A leucine lay at the heart of the site on MhqR, a bacterial HTH-type transcriptional regulator, in a largely nonpolar stretch of helix. Beside it ran a short loop, and beyond that lay a more polar helical surface.

Target sequence: MGTHHQGTESERRALDAYIKLMRAAESVTLAVLPRLAEAGLTAGQFGVLEALMHLGPLPQHELASKLLRSSGNTSVVLANLERAGLVQRRRRHEDRRVQVVSLTPRGHQLIAEIFPRHAAVLARRMGVLNAAELEALGALCRKLGRGAESSRSSEEEAAARSGSQGAGAPRQPLTMVMSPRARGGYR

Starting binder sequence: SKKKKLLKIAKQQLKILKDNNFGDEKSEDLAKQLISAIKILKSVDENDKKVLSKVAHRIVFIFFQIS

Co-folded model of the target and the binder:
Amino acid sequence: MGTHHQGTESERRALDAYIKLMRAAESVTLAVLPRLAEAGLTAGQFGVLEALMHLGPLPQHELASKLLRSSGNTSVVLANLERAGLVQRRRRHEDRRVQVVSLTPRGHQLIAEIFPRHAAVLARRMGVLNAAELEALGALCRKLGRGAESSRSSEEEAAARSGSQGAGAPRQPLTMVMSPRARGGYR
Amino acid sequence: SKKKKLLKIAKQQLKILKDNNFGDEKSEDLAKQLISAIKILKSVDENDKKVLSKVAHRIVFIFFQIS
Repeated sequence: MGTHHQGTESERRALDAYIKLMRAAESVTLAVLPRLAEAGLTAGQFGVLEALMHLGPLPQHELASKLLRSSGNTSVVLANLERAGLVQRRRRHEDRRVQVVSLTPRGHQLIAEIFPRHAAVLARRMGVLNAAELEALGALCRKLGRGAESSRSSEEEAAARSGSQGAGAPRQPLTMVMSPRARGGYR
Repeated sequence: SKKKKLLKIAKQQLKILKDNNFGDEKSEDLAKQLISAIKILKSVDENDKKVLSKVAHRIVFIFFQIS
């Protein structure tokens, strides 16, 4: 630990960046967590409601993919939301193995009441970064989330201009404030 | 204070687990972890940043595990 090097310069920079990324995500999450908890929502439940609010009805498997959750976990989250009367599921006419998820009128009302407060808290916390820094952070996180090249940048820009996810591409977990690829739970 | 903030969050998460009636083994384990975190937070020195950071990490992790 002391003052000795722990590997190549490239490895040290990567480890340092990773640690800072994880600590920042945790800090931001702790800032928004109380308001979601007051609404009685889990991370997964909020993510589904937010995604449906922004994107409209979606097949269940697309929700799982966008939220980076297993199909089994997504099924449980949706069952809980359906039981609460916040979402509804309907089999697709052309392929009855596909379930399309949509907000109920009560689901629309709930997320509309919660989301502005959540967005305000998040914006205030993220306000330690200026607009250019936020844009750069978003681009870097999209690049990391793909694990490769920036070939998705044009799709991400188009999605952002449409306002469908506020800032992200359809494949990106726009409605997620957590790291991509997290397993178990909502992330 | 960070201690008070974390304690409030942990209690809120425990209420969410009870209100959503998950009833499975995973939810019971998460509830036990939250109860343990609450116990630690009640006794920890507010200046013990190492323990507070570990509890904060656990609370955030649990937040993402609840369905």

The binder was a 67-residue, three-helix minibinder. Its Ile9 and Phe63 both met that leucine, target Leu33, while its Val60 and Phe64 lay against target Thr29. Binder His57 hydrogen-bonded to target Glu26, and the binder's last residue, Ser67, reached the polar surface. Every structure and binding outcome here came from computational prediction, and none was measured. Each variant carried substitutions in the incumbent, the best binder up to that point.

## Variant 1: Gln12 to His

Relative to the starting design, Gln12 to His was predicted to bind better. Gln12, on the first helix, had touched target Ala37. The histidine kept that contact and extended to target Glu38, so its flat, polar ring may have suited this acidic edge. Elsewhere, the backbone of binder Ser67 gained a hydrogen bond to target Asn80, while binder Leu6 and Ile16 lost touch with target Leu30 and Ala37, respectively. His12 was carried forward.

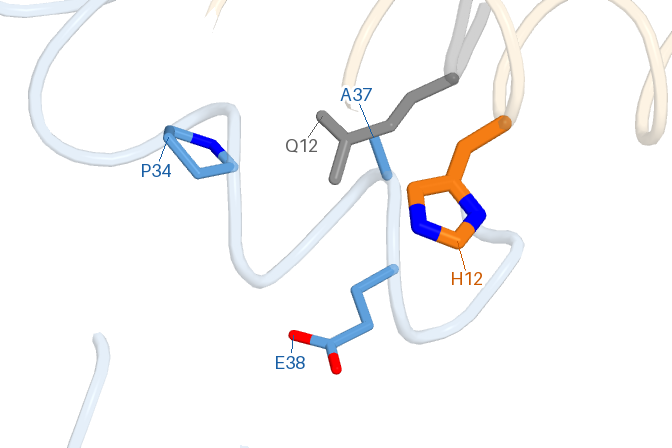
Gln12 to His beside target Pro34, Ala37 and Glu38, with the old side chain gray, the new one orange and target residues blue. Each close-up shows one of several predicted models, with close polar atoms joined by dashes; a bond that most other predictions lack is treated as absent in the text.

## Variant 2: Phe63 to Ser

With Phe63 to Ser, the modelled association with the target seemed to deteriorate. In the incumbent, this third-helix ring occupied a pocket lined by target Thr29, Leu33, Leu36, Thr42 and Ala43. Serine reached only Leu33, and being small and polar, it probably left much of that surface uncovered. Phe63 stayed.

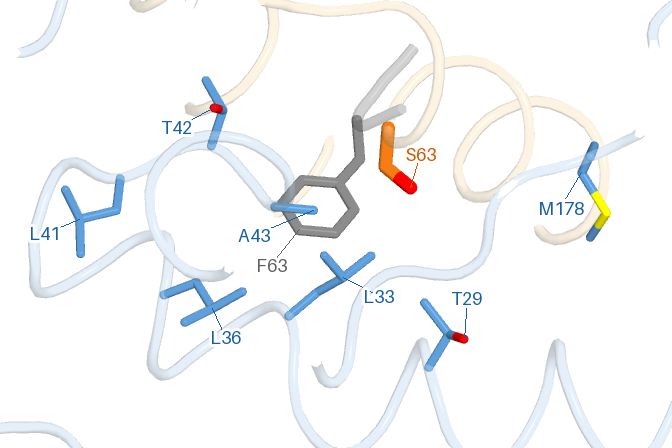
Phe63 to Ser among target Thr29, Leu33, Leu36, Thr42 and Ala43.

## Variant 3: Asp45 to Ser, Phe63 to Ser

Once Asp45 to Ser was combined with Phe63 to Ser, binding was expected to fall far below the incumbent's. Ser63 again retained only target Leu33. Binder position 45, in a loop, had no stable contact with the target as either residue, so the contacts did not explain why this pair fared worse than Ser63 alone. Neither substitution was kept.

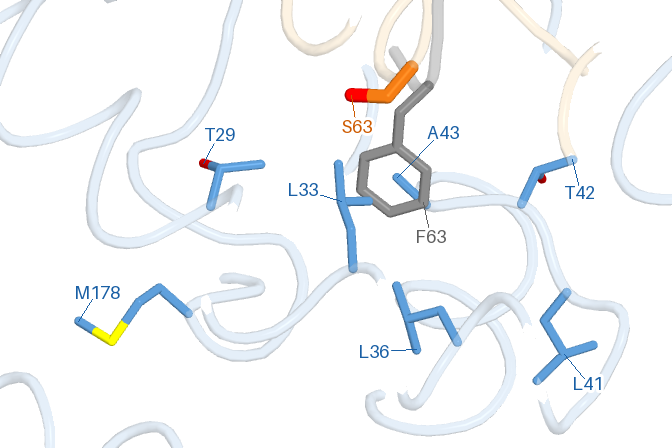
Phe63 to Ser with target Leu33, Leu36, Leu41 and Met178.

## Variant 4: Phe61 to Tyr, Phe63 to Leu

The predicted interaction suffered greatly with Phe61 to Tyr and Phe63 to Leu. The variant could not be placed reliably on the target, so its contacts were unknown. Of these third-helix residues, Phe63 had filled the pocket and Phe61 had made no lasting contact. Losing the pocket's aromatic ring was a plausible cause, though the tyrosine could not be cleared. The incumbent stood.

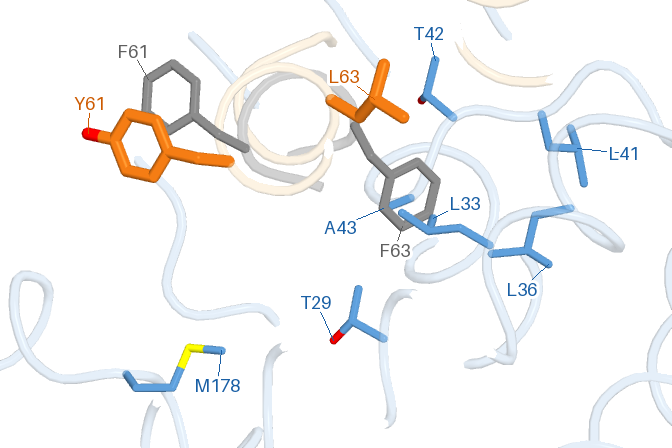
Phe63 to Leu and Phe61 to Tyr, shown with target Thr29, Leu33, Ala43 and Met178.

## Variant 5: Phe22 to Gln, Phe63 to Val

Relative to the incumbent, Phe22 to Gln with Phe63 to Val made the computed interaction much weaker. In the binder's first loop, Gln22 hydrogen-bonded to target Asn80, against which the phenylalanine had rested. Binder Gln13 also gained a bond to the backbone of target Leu41. Val63, however, touched only target Leu33, which suggested that the new polar contacts could not make up for an underfilled pocket. Both substitutions were dropped.

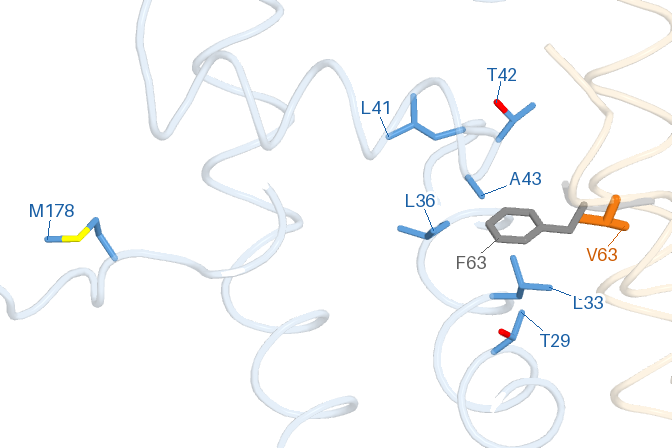
Phe63 to Val among target Thr29, Leu33, Leu36 and Leu41.

## Variant 6: Phe22 to Arg, Phe63 to Ile

Phe22 to Arg with Phe63 to Ile was predicted to bind far worse than the incumbent. No dependable arrangement of the complex emerged to show what replaced the rings at target Asn80 and in the pocket. Together with the leucine and valine variants, this hinted that position 63 needed more than hydrophobicity, although each carried a second substitution. The variant was set aside.

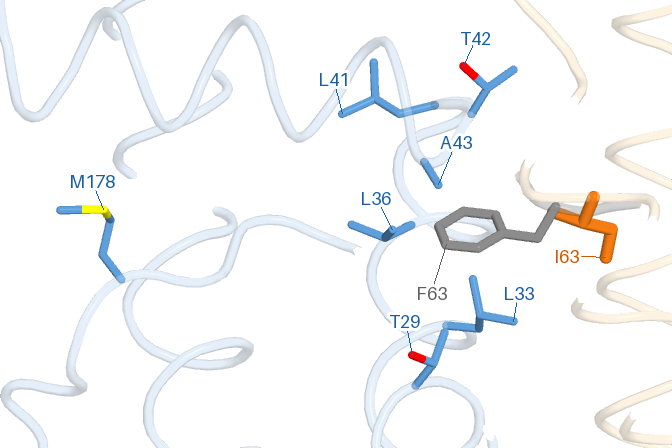
Phe63 to Ile with target Thr29, Leu33, Thr42 and Ala43.

## Variant 7: Val60 to Glu, Phe64 to Val

With Val60 to Glu and Phe64 to Val, the modelled association seemed to deteriorate sharply, and the binder's placement became uncertain. On the third helix, Val60 had nestled against target Glu26, Thr29 and Leu30, and Phe64 against target Thr29 and Ala43. Glutamate may have brought a like charge too near Glu26, and valine may have covered less than the ring. The effects could not be separated, and neither substitution was kept.

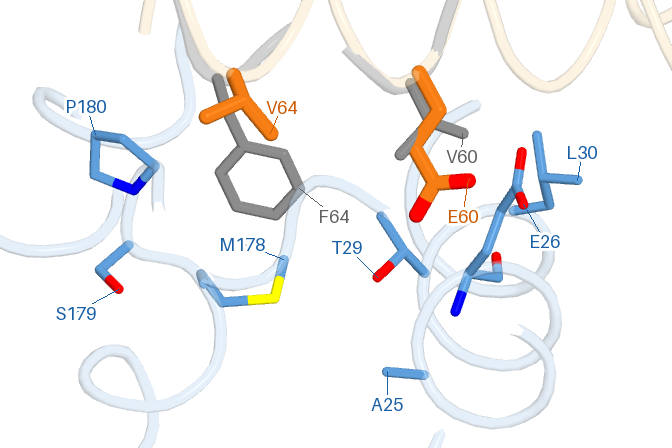
Val60 to Glu and Phe64 to Val, laid onto the earlier design's pose, with target Glu26, Thr29, Leu30 and Met178.

## Variant 8: Phe22 to Ala, Phe63 to Trp

Once Phe22 to Ala and Phe63 to Trp were introduced, binding was expected to increase over the incumbent's. Trp63 preserved the contacts with target Thr29, Leu33, Leu36, Thr42 and Ala43 and added a hydrogen bond to the backbone of target Leu41. An indole offers both a broad aromatic face and an NH donor, which probably suited a nonpolar pocket edged by loop backbone. Ala22 gave up the contact with target Asn80. Neither substitution was tested alone, so the gain belonged to the pair, and both were carried forward.

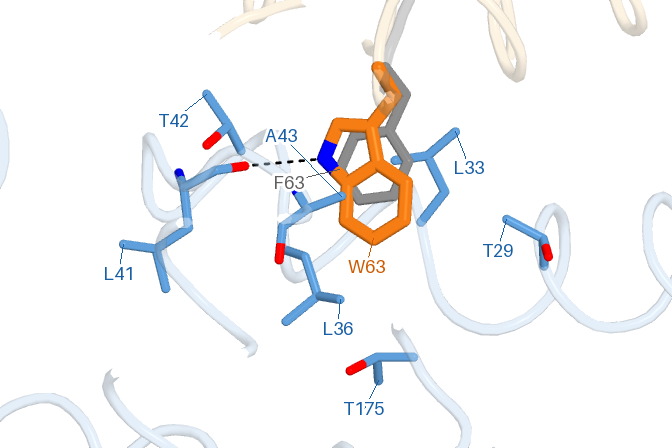
Phe63 to Trp among target Thr29, Leu33, Leu36, Leu41 and Ala43.

## Variant 9: Ile9 to Val, Trp63 to Ser

The predicted interaction suffered heavily with Ile9 to Val and Trp63 to Ser. The binder shifted on the target. On the first helix, Val9 kept the isoleucine's contacts with target Leu33 and Pro34 and added Leu30. Ser63 lost the bond to target Leu41 and all of the pocket except Leu33, which seemed the likelier source of harm. The incumbent was retained.

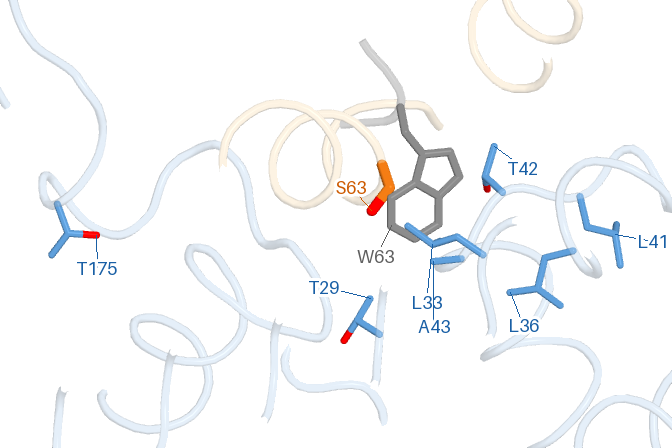
Trp63 to Ser with target Thr29, Leu33, Leu36 and Leu41.

## Variant 10: Asp24 to Ser, Trp63 to Ser

Relative to the incumbent, Asp24 to Ser with Trp63 to Ser made the computed interaction far weaker. Binder loop position 24 had no consistent target partner before or after. Ser63 once more met only target Leu33, so the vacated pocket and lost hydrogen bond were the probable explanation, though an indirect effect of Ser24 remained possible. Neither was adopted.

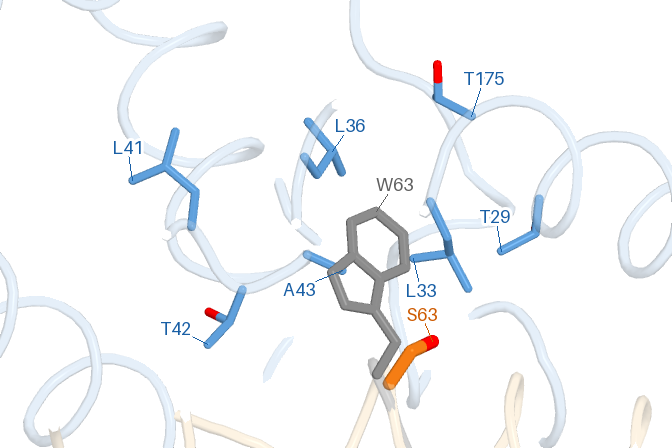
Trp63 to Ser beside target Leu33, Leu41, Thr42 and Ala43.

## Variant 11: Ile9 to Val, Ser67 to Pro

Ile9 to Val with Ser67 to Pro was predicted to bind better than the incumbent. Val9 touched target Leu33 and Pro34, as isoleucine had. At the binder's tip, Pro67 lost the serine's hydrogen bond to target Asn73 but kept the backbone bonds to target Gln45 and Asn80 and the contact with Val76. The backbone of binder Asn20 gained a bond to target Arg83. Proline's ring may have steadied the chain end, but its share of the gain was not isolated. Both substitutions entered the incumbent.

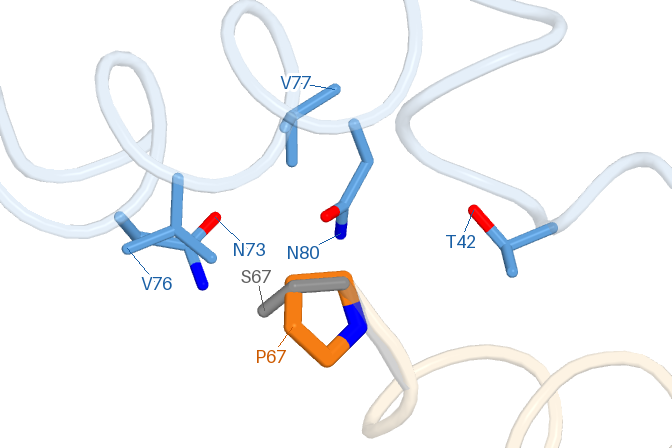
Ser67 to Pro near target Asn73, Val76, Val77 and Asn80.

## Variant 12: Lys8 to Ile, Ala56 to Lys

With Lys8 to Ile and Ala56 to Lys, the modelled association seemed to worsen. Ile8, on the first helix, reached target Glu38, where the lysine had made no regular contact. On the third helix, Lys56 kept the alanine's contact with target Leu30 and added Glu26. However, binder Val60 lost target Leu30, binder Ile16 lost target Leu41, and the bond to target Arg83 disappeared. A long side chain at position 56 may have fitted poorly, or the charge of Lys8 may have mattered. The pair was discarded.

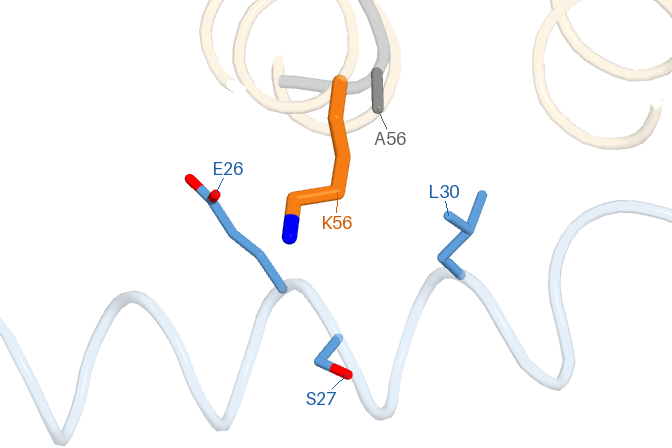
Ala56 to Lys beside target Glu26, Ser27 and Leu30.

## Variant 13: Lys49 to Asp

With Lys49 to Asp in place, binding was expected to stay about level with the incumbent's. Neither residue at this third-helix position engaged the target, which probably explained why reversing the charge mattered little. Binder Phe64 lost its contact with target Met178 without evident cost. The incumbent kept Lys49.

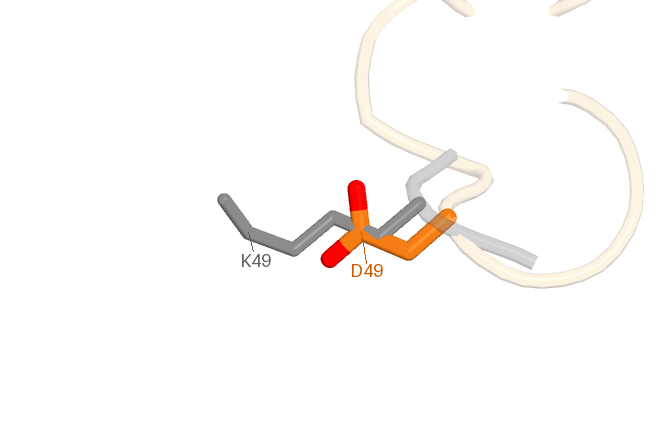
Lys49 to Asp, with no target residue close enough to be drawn.

## Variant 14: Ala22 to Phe, Ile66 to Val

The predicted interaction suffered severely with Ala22 to Phe and Ile66 to Val. Unlike the alanine, Phe22 leaned on target Val76 and Asn80. In the binder's tail, Val66 retained both the contact and the backbone hydrogen bond with target Thr42. Binder Ile16 moved from target Leu41 to Thr42, and the bond to target Arg83 was lost. The restored ring may have displaced its neighbours, or the shorter valine may have fitted less closely, but the contacts did not clearly explain so large a loss. Neither was kept.

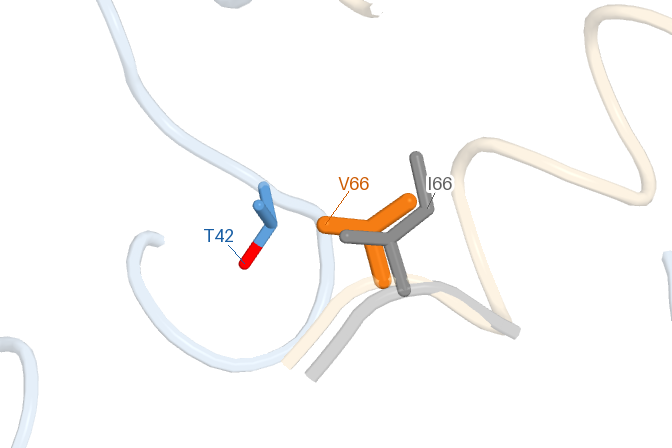
Ile66 to Val beside target Thr42.

## Variant 15: Lys5 to Asp, Asp45 to Ser

Relative to the incumbent, Lys5 to Asp with Asp45 to Ser made the computed interaction weaker. Lys5, on the first helix, had lain against target Pro34, and aspartate, lacking its long hydrocarbon stem, lost that contact. Binder position 45 again had no target partner, but Ser45 had also accompanied the deeper loss in variant 3, so either substitution could have contributed. The incumbent stood.

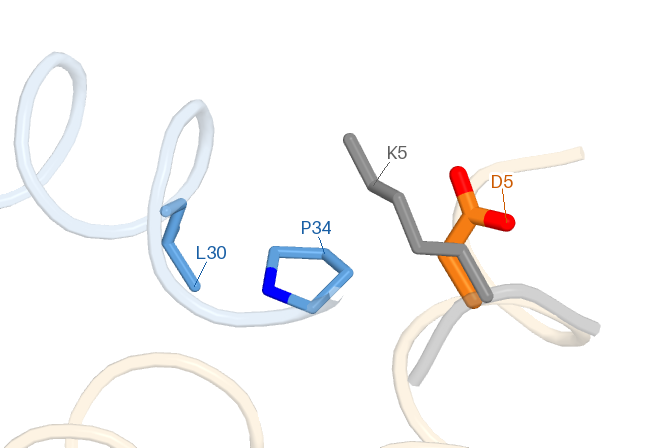
Lys5 to Asp near target Leu30 and Pro34.

## Variant 16: Ala56 to Lys, Gln65 to His

Ala56 to Lys with Gln65 to His was predicted to bind worse than the incumbent. Lys56 touched only target Leu30, as alanine had. At the end of the third helix, His65 lost the glutamine's glancing contact with target Pro180. These small changes explained little, though a second setback involving Lys56 suggested that a long, charged residue was ill suited beside that leucine. Both were dropped.

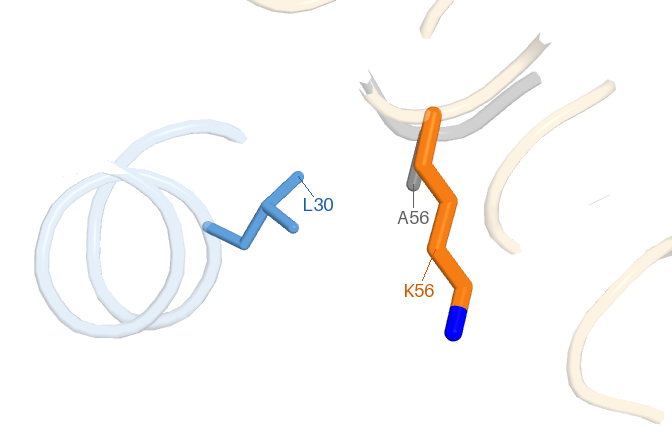
Ala56 to Lys next to target Leu30.

## Variant 17: Pro67 to Tyr

With Pro67 to Tyr, the modelled association seemed to decline. Tyrosine kept the backbone bonds to target Gln45 and Asn80 and the contact with Val76. It also lay against target Asn73 and Val77 and hydrogen-bonded to Asn73. The added contacts did not account for the result; losing proline's rigidity may have outweighed them. Pro67 stayed.

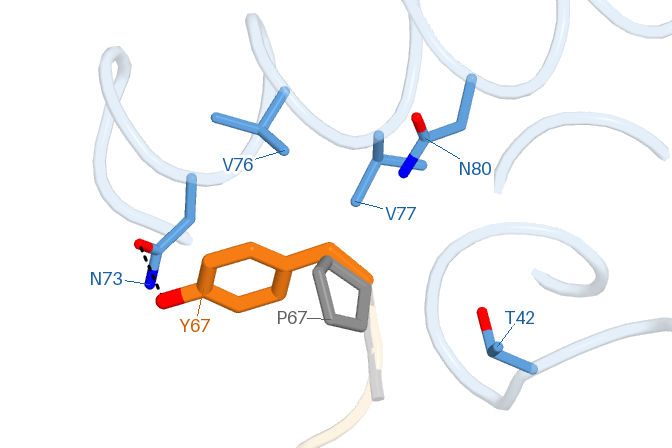
Pro67 to Tyr with target Asn73, Val76, Val77 and Asn80.

## Variant 18: Ile40 to Thr

Once Ile40 to Thr was introduced, binding was expected to remain roughly level with the incumbent's. This second-helix position lay away from the target with either side chain. The bond from binder Asn20 to target Arg83 vanished, which suggested that it was not essential. The substitution was not adopted.

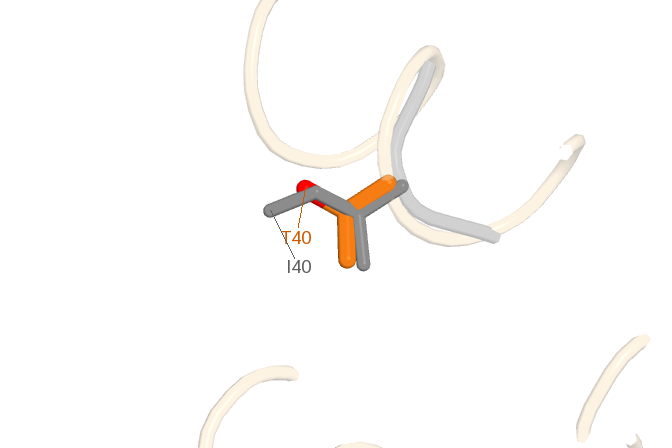
Ile40 to Thr, with no target residue near enough to appear.

## What the predictions favored

The best design overall was variant 11, which combined Ile9 to Val, Gln12 to His, Phe22 to Ala, Phe63 to Trp and Ser67 to Pro. It was predicted to bind far better than the starting design, and its interface was modelled with confidence.

Final binder sequence: SKKKKLLKVAKHQLKILKDNNAGDEKSEDLAKQLISAIKILKSVDENDKKVLSKVAHRIVFIWFQIP

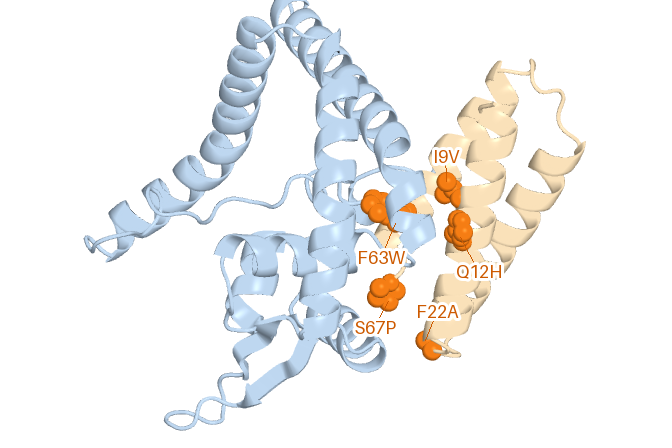
The whole final complex, with the target pale blue, the binder pale orange and side chains that differ from the start as orange spheres.

Above all, the predictions favored a large aromatic residue at binder position 63, in the pocket around target Leu33. The best design used tryptophan, which also bonded to the backbone of target Leu41, alongside a small alanine at binder position 22. Nearby, the binder's nonpolar Ala56, Val60, Phe61 and Phe64 covered target Thr29, Leu30, Ala43, Met178 and Pro180, while its His57 bonded to target Glu26.

On the first helix, the favored design placed histidine at position 12 beside target Glu38, with Lys5, Val9 and Ile16 supplying hydrocarbon contact along the target's helix and loop. Its tail ended in Ile66 and a compact, rigid Pro67, whose backbones bonded to target Thr42, Gln45 and Asn80.

The predictions disfavored serine at binder position 63 and tyrosine at 67, each tested alone. They also disfavored variants carrying aliphatic residues at 63, Lys56, Ser45, Asp5, Glu60 with Val64, or Phe22 with Val66, although that evidence came from pairs. Binder positions 40 and 49 tolerated the changes tried. Extra contacts at the rim did not reliably help, and no variant improved without an aromatic ring in the central pocket.